Side-chain replacements in a minibinder against an archaeal acetyltransferase

The target was a ribosomal protein S18-alanine N-acetyltransferase, or possibly one domain of it, from an unclassified Candidatus Bathyarchaeota organism. Its site combined two aromatic-rich loops, a helix with exposed nonpolar side chains, and several neighboring strands. The binder was a helical miniprotein of 63 residues. All structures and outcomes described here are model predictions, and none was measured experimentally.

Target sequence: MRSVTASDLATVHRIELDSYTDPWPRSIFQLMRGRAPDLFLVAEAEDAIIGYVIGEIEWREGVRVGHVMNIAIGENWRRKGLANGLLDELERRFAERRVECSYLEVRASNTPAQSLYRKRGYTEVGRLSGYYRDEDGLAMEKPLL

Starting binder: RKRFGAGDSLILNPNFFEMLSRELSRALRDPDVDEDYLRILLEVEAWYKKKARERGIEPKIVR

Backbone model:
């Protein structure tokens, strides 16, 4: 796992387009890299980008919160533990920056992702009515201490 | 198979909205701004407004 570079962004965006029905535009990936490149991580295999995670540090009531904003694994590389590896490194970098918890949203219908997050120590802290166009989101947090 | 609708989550994130507004305001007033950075911000603003209108939300981005 390593920090993203400008040359990675085309491949990252292709993975995004393949992974989501309502993908981020390329300009958002460019913005996130410019703001916090060390919280935008890529996974490599065989000289190719095969997955990524994007984080941001937010201030909430005087506390640093690490927001896991986007994560995707290339279709041919799923179910190989790569999401856990990306989350491990991002959470470590959050902790280095005095982040007190890791926070994310997930679709209420995405049971596999919710199970992964619960196994990693995330717990549900709220339900976000209509957060996604066609369904609710769940807010989940993990203390980093 | 596709897992998440990623775009909708940003338009409801108040921290993202505040950051975008702050960066636009600062970049538009900076005579030495990186033109590529300003272009990226304007593209993100356009996308944000389009997605917000699709949801029936009228964001007031401060420039």
């Amino acid at each position: 796992m390593r920090s993203v570079t400008a040359s990675d962004l085309a491949t990252v965006h292709r993975i995004e387009l393949d992974s989501y029905t309502d993908p981020w535009p390329r300009s958002i990936f460019q913005l996130m890299r410019g703001r916090a490149p060390d919280l935008f991580l890529v996974a490599e295999a065989e000289d190719a980008i095969i997955g990524y995670v994007i984080g941001e540090i937010e201030w909430r009531e005087g506390v640093r919160v690490g927001h896991v904003m986007n994560i995707a694994i290339g279709e041919n590389w799923r179910r190989k533990g790569l999401a856990n590896g990306l989350l491990d490194e991002l959470e470590r970098r959050f902790a280095e920056r005095r982040v007190e918890c890791s926070y994310l949203e997930v679709r209420a219908s995405n049971t596999p992702a919710q199970s992964l997050y619960r196994k990693r120590g995330y717990t549900e802290v709220g339900r976000l009515s209509g957060y996604y166009r066609d369904e609710d989101g769940l807010a989940m947090e993990k203390p980093l201490l | 198979r596709k897992r998440f609708g990623a775009g909708d989550s940003l338009i409801l994130n108040p921290n993202f909205f505040e950051m975008l507004s702050r960066e636009l305001s600062r970049a538009l007033r900076d005579p030495d701004v990186d033109e590529d950075y300003l272009r990226i911000l304007l593209e993100v603003e356009a996308w944000y407004k389009k997605k917000a209108r699709e949801r029936g939300i009228e964001p007031k981005i401060v420039r």

In the starting model, the binder's N-terminal loop and first helix lay against target Y20, D22, W24 and Y131. Its second helix reached target M32, R35 and E58, and its third covered target S27, I28 and L31. Each variant was built on the running best, initially this design, and compared with it. Replacements always refer to the binder.

N15D+F16Y, in the second helix, was predicted to destabilize the complex. Binder N15 had hydrogen-bonded to target E58, whereas aspartate made no steady contact, plausibly because the two acids repelled each other. The tyrosine kept the contact with target M32 and added E56 and M69, but the pose shifted and the binder's N-terminal loop lost backbone hydrogen bonds.

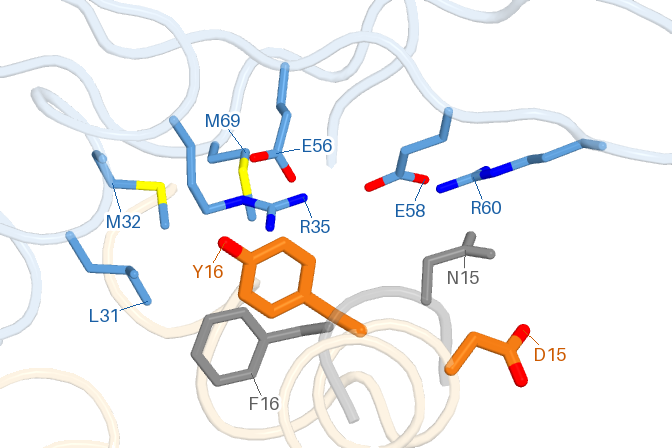
N15D+F16Y near target M32, E56, E58 and M69, with old side chains in gray, new ones in orange and target residues in blue. Here and below, any dashes link polar atoms that lie close in one sampled model; the text counts only contacts that most of the models share.

D8E+K50E left the prediction essentially unchanged. In the first helix, binder D8 had formed a salt bridge with target R133 while sitting near the like-charged D22. The longer glutamate paired with target R107 instead and hydrogen-bonded to T21, perhaps an even trade. Binder position 50 made no steady contact with either charge. The starting design was kept.

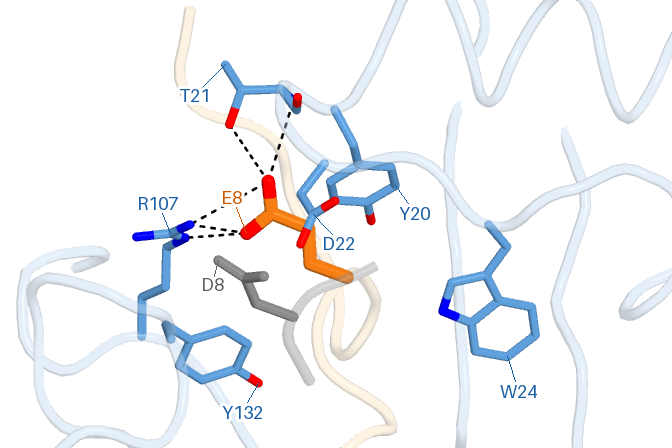
D8E, with the old binder laid onto the new pose, among target Y20, T21, R107 and Y132.

D8P+L12R also came out level. Proline gave up the salt bridge and nestled against target Y20, W24 and N70. Arginine, in the same helix, preserved the leucine's contact with target Y131 and added a hydrogen bond to the G130 backbone. The pose moved and binder R3 lost its backbone bond to target S19, which may have offset the gains. Neither replacement was retained.

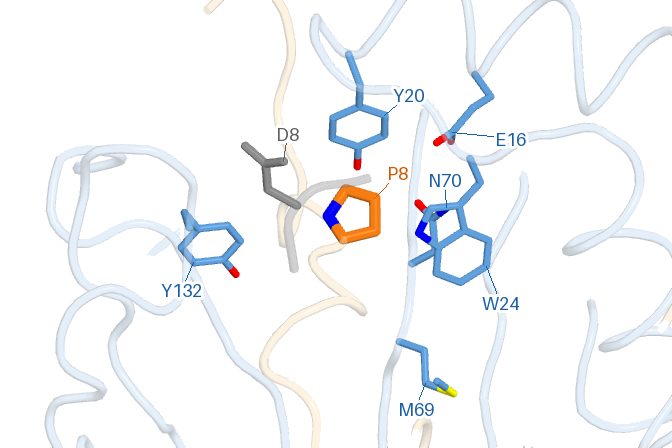
D8P, with the old binder laid onto the new pose, beside target Y20, W24 and N70.

A6Y+D8F was expected to hurt. Binder A6, in the N-terminal loop, had fitted against target Y20 and W24 while its backbone hydrogen-bonded to D22 and W24. Tyrosine retained only the Y20 contact, and phenylalanine found nothing to replace the aspartate's salt bridge. The large rings may have been too bulky to let this segment lie close to the target.

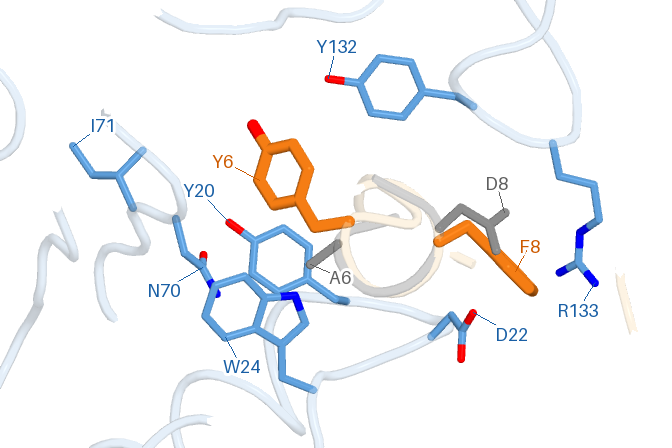
A6Y+D8F with target Y20, D22, W24 and R133.

Y37F+I40Y, in the third helix, came out behind in the prediction. Phenylalanine rested on target L31, which binder Y37 had only grazed. At position 40, however, isoleucine had touched both target Q30 and L31, and tyrosine reached only Q30. The binder's N-terminal loop also lost backbone bonds, so the cost could not be assigned to one spot.

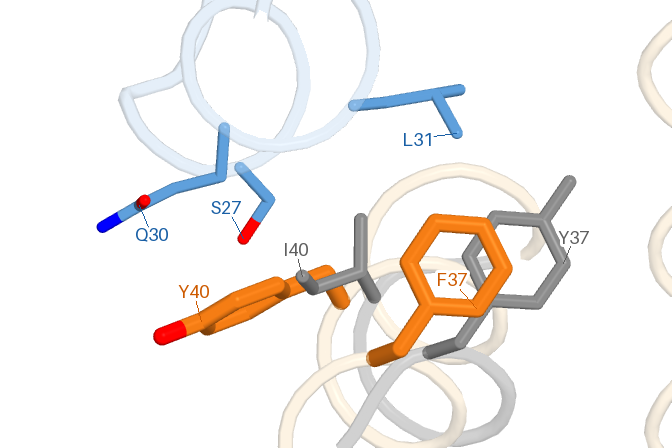
Y37F+I40Y facing target S27, Q30 and L31.

S9I+N15Y made no appreciable predicted difference and was set aside. Isoleucine in the first helix exchanged a backbone hydrogen bond to target Y131 for packing against both Y131 and Y132. Tyrosine lost the asparagine's hydrogen bond to target E58 but lay against E58 and R60, suggesting that packing could substitute for that bond.

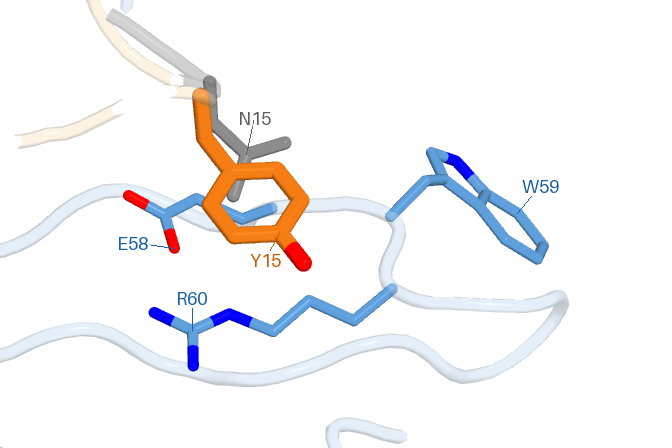
N15Y next to target E58, W59 and R60.

The predicted effect of R3E+Y37K was neutral. Glutamate removed the like-charge pairing of binder R3 with target R78, but the loop's backbone bond moved from target S19 to N110, and two more to D22 disappeared. Any electrostatic relief may have been spent on that rearrangement. Lysine lost only a faint contact with target L31. The starting design remained the running best.

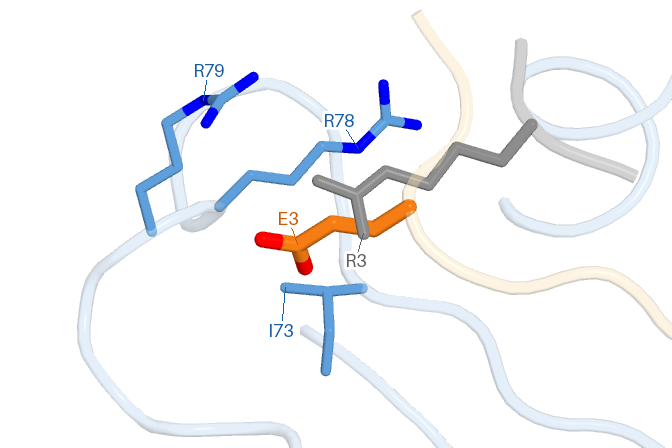
R3E, with the old binder laid onto the new pose, near target I73, R78 and R79.

A6P+S9V was predicted to stabilize the complex. Proline kept the alanine's contacts with target Y20 and W24 and added N70. Its compact ring suited an aromatic surface and may also have stiffened the loop. Valine left the serine's partner, target Y131, for the nonpolar M69, while neighboring binder L10 gained target M32 and M69. Better nonpolar packing probably outweighed the lost backbone bonds, although the two contributions could not be separated. This variant became the running best.

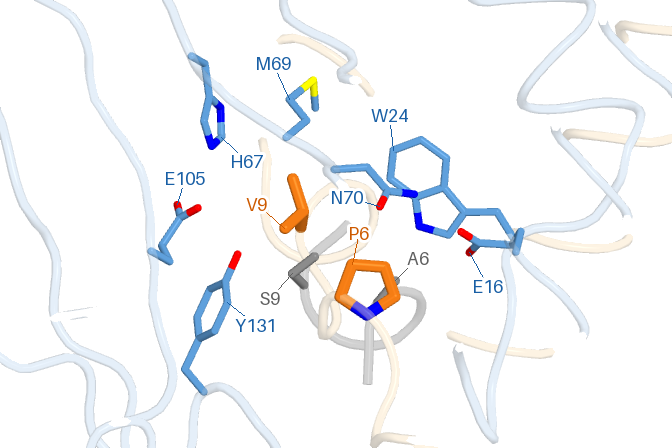
A6P+S9V with target W24, M69, N70 and Y131.

For R3Q+N15G, the predicted effect was negative. Glutamine escaped the like charge of target R78, but lost the packing against it and the backbone bond to S19. Glycine had no side chain to rest on target E58 and may have loosened the second helix. Binder V9 and L10 also both lost contact with target M69.

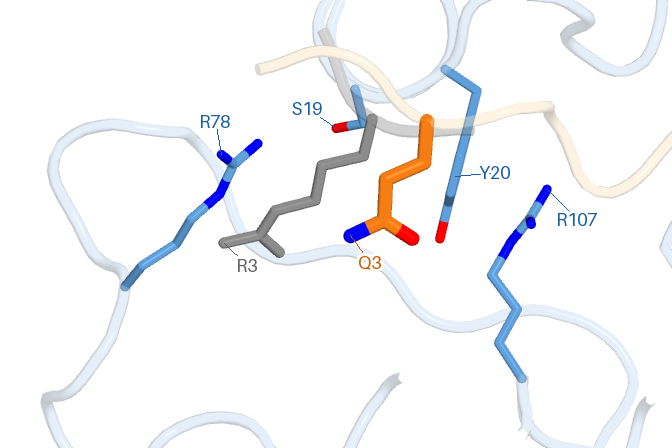
R3Q near target S19, Y20, R78 and R107.

P6S+V44M came out far behind, and the model could no longer place the binder with confidence. Binder P6 had sat against target Y20, W24 and N70, and binder V44, in the third helix, against target S27, I28 and L31. A flexible polar serine or a longer methionine could each have spoiled a close fit, but there were no reliable new contacts to tell which.

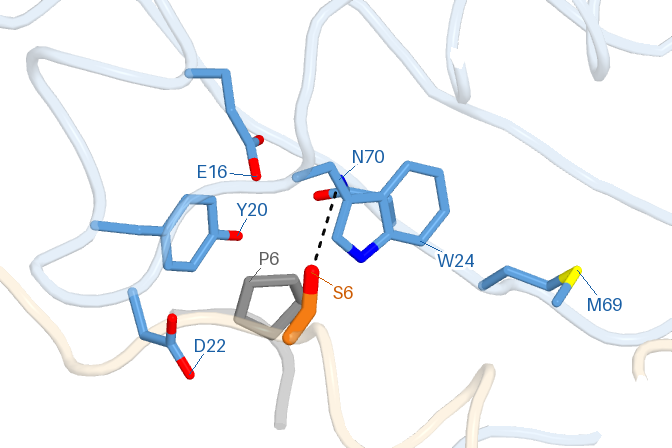
P6S with target Y20, W24 and N70.

L10Y+E43R was predicted to destabilize the complex severely. Binder L10, in the first helix, had occupied a nonpolar patch formed by target W24, I28, M32 and M69. Tyrosine lost I28 and M32, touching H67 and hydrogen-bonding to the M69 backbone instead. In the third helix, arginine only brushed target S27, where glutamate had packed. The new hydrogen bond was apparently poor compensation for the lost packing.

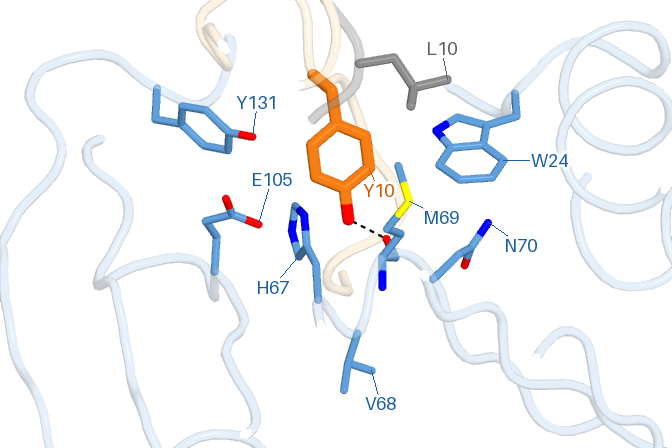
L10Y among target W24, H67 and M69.

I40Q+E54Y, both in the third helix, was expected to hurt badly. Glutamine hydrogen-bonded to target Q30 but gave up the isoleucine's contacts with S27 and L31. Tyrosine turned a salt bridge with target R133 into a hydrogen bond and packing, and binder D8 lost its own bridge to that arginine. Reduced nonpolar coverage and weaker charge pairing could both have contributed.

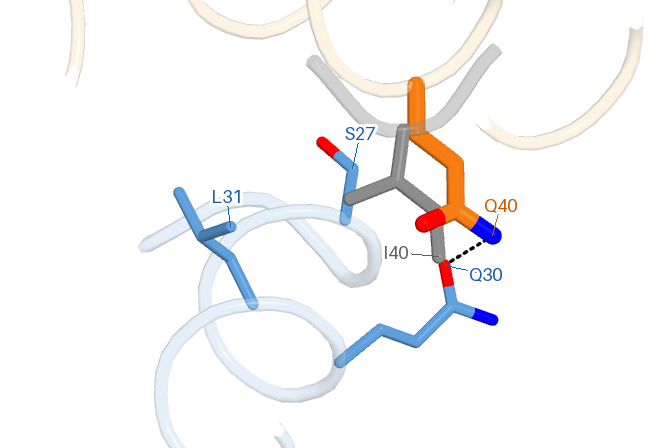
I40Q opposite target S27, Q30 and L31.

F4T+M19E came out about even in the prediction. In the N-terminal loop, threonine hydrogen-bonded to target R107, against which phenylalanine had packed, so an aromatic ring seemed dispensable there. In the second helix, glutamate added a salt bridge to the methionine's contact with target R35, but also approached the acidic E56, possibly cancelling the benefit. The running best did not change.

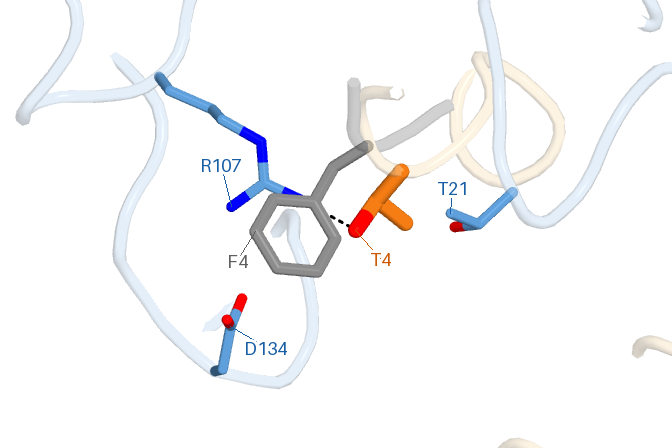
F4T near target T21, R107 and D134.

L10V+K51I had a strongly negative predicted effect and yielded no dependable binding pose. Valine shortened the side chain that had spanned target W24, I28, M32 and M69. Isoleucine removed the charge with which binder K51, in the third helix, had paired with target D22. Either loss might have been responsible.

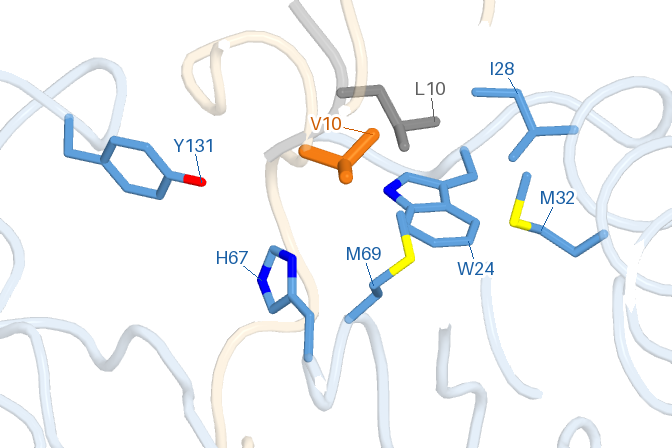
L10V with target W24, I28, M32 and M69.

F4D+G7V was expected to help. Aspartate formed a salt bridge with target R107 and a hydrogen bond with T21, despite the nearby acidic D134. Valine, in the first helix, packed on target D22, whereas glycine had only skimmed Y132. Binder D8 lost its bridge to target R133 but settled against Y131 and Y132. Matching the arginine's charge was a plausible source of the gain, though the valine may have shared in it. Both replacements joined the running best.

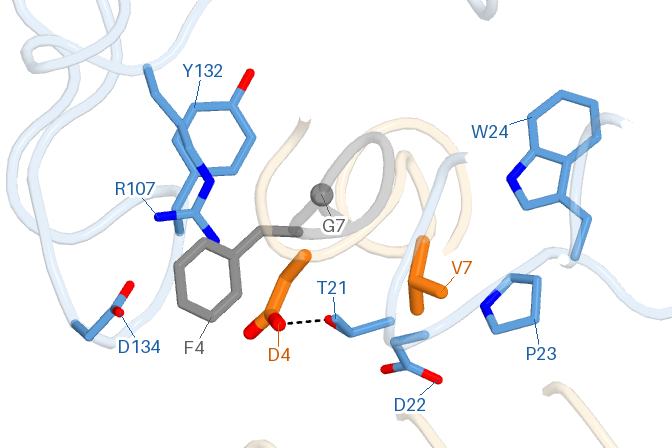
F4D+G7V with target T21, D22, R107 and D134.

I40V+R55L, in the third helix, fell far behind in the prediction. Valine touched the same target residues as isoleucine, S27, Q30 and L31. Leucine still packed on target R133 and removed a like-charge pairing, but could not make the arginine's hydrogen bonds to the G130 and Y131 backbone. Those bonds were the visible loss, although a looser fit of the smaller valine could also have mattered.

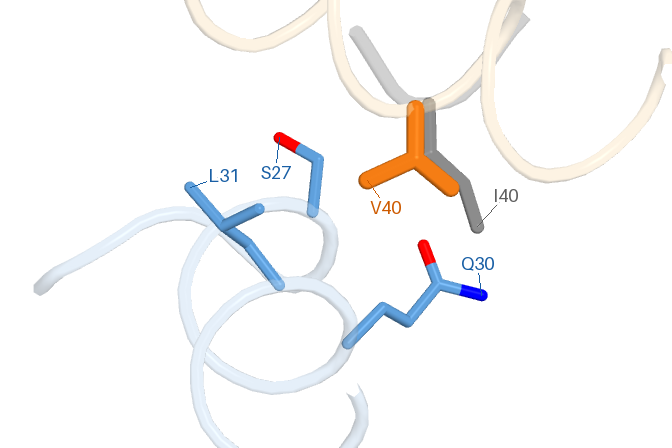
I40V against target S27, Q30 and L31.

D8E+L12R came out ahead in the prediction and became the running best. Glutamate kept the aspartate's contacts with target Y131 and Y132. Arginine still packed on Y131 and also hydrogen-bonded to its backbone, while binder R55 released that loop, so binder R12 may have taken over its role. Binder D4 gained a second salt bridge, to target R133. Both replacements had appeared earlier in neutral variants, suggesting that their value depended on the surrounding sequence.

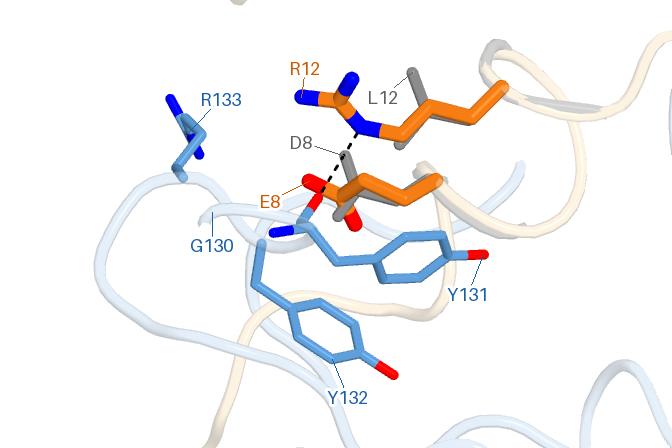
D8E+L12R beside target G130, Y131, Y132 and R133.

D4R+G5L, in the N-terminal loop, was predicted to destabilize the complex greatly. Binder D4 had bridged target R107 and R133 and hydrogen-bonded to T21. Arginine lost all of these bonds and put a positive charge beside R107, gaining a salt bridge with D134 in return. Leucine packed on target Y20, which glycine had hardly touched. Charge reversal was the likeliest cause, though losing the glycine's flexibility may have added to it.

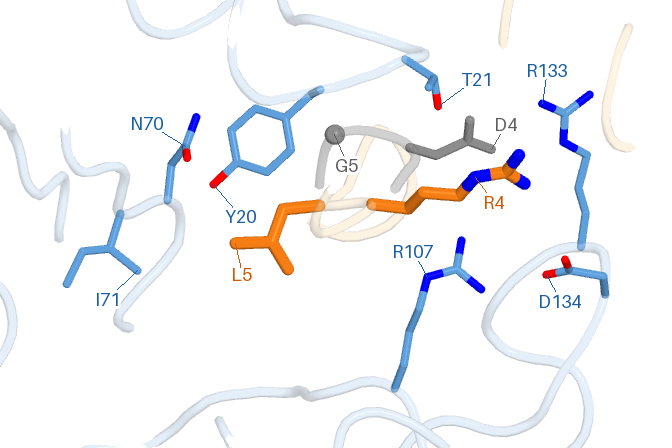
D4R+G5L among target Y20, T21, R107, R133 and D134.

The best design overall carried F4D+A6P+G7V+D8E+S9V+L12R, all in the N-terminal loop and first helix. It came out far ahead of the starting design in the prediction, with a confidently modelled interface.

Final binder: RKRDGPVEVLIRNPNFFEMLSRELSRALRDPDVDEDYLRILLEVEAWYKKKARERGIEPKIVR

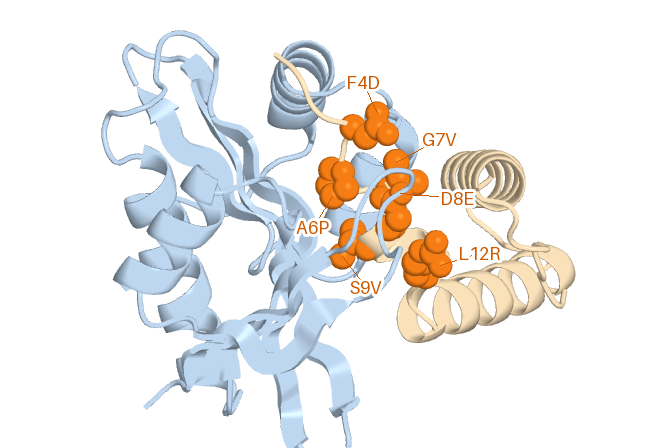
The whole final complex, with the target in pale blue, the binder in pale orange and the side chains that differ from the start as orange spheres.

Because the replacements came in pairs, the preferences at single positions remained inferences. The predictions favored compact nonpolar side chains on the target's hydrophobic surface: proline at binder position 6 against target Y20 and W24, valine at 9 against M69, and leucine at 10 against W24 and I28. They also favored keeping binder I40 and V44 over the target helix bearing S27 and L31. Around this core, they favored an acid at binder position 4 for target R107 and R133, lysine at 51 for target D22, and glutamate at 8 with arginines at 12 and 55 along the target's Y131 to R133 loop. The changes to avoid, judging by the variants that fell behind, were tyrosine at binder positions 6, 10 or 40, polar or shortened side chains in the nonpolar core, aspartate or glycine opposite target E58, and a positive charge at binder position 4.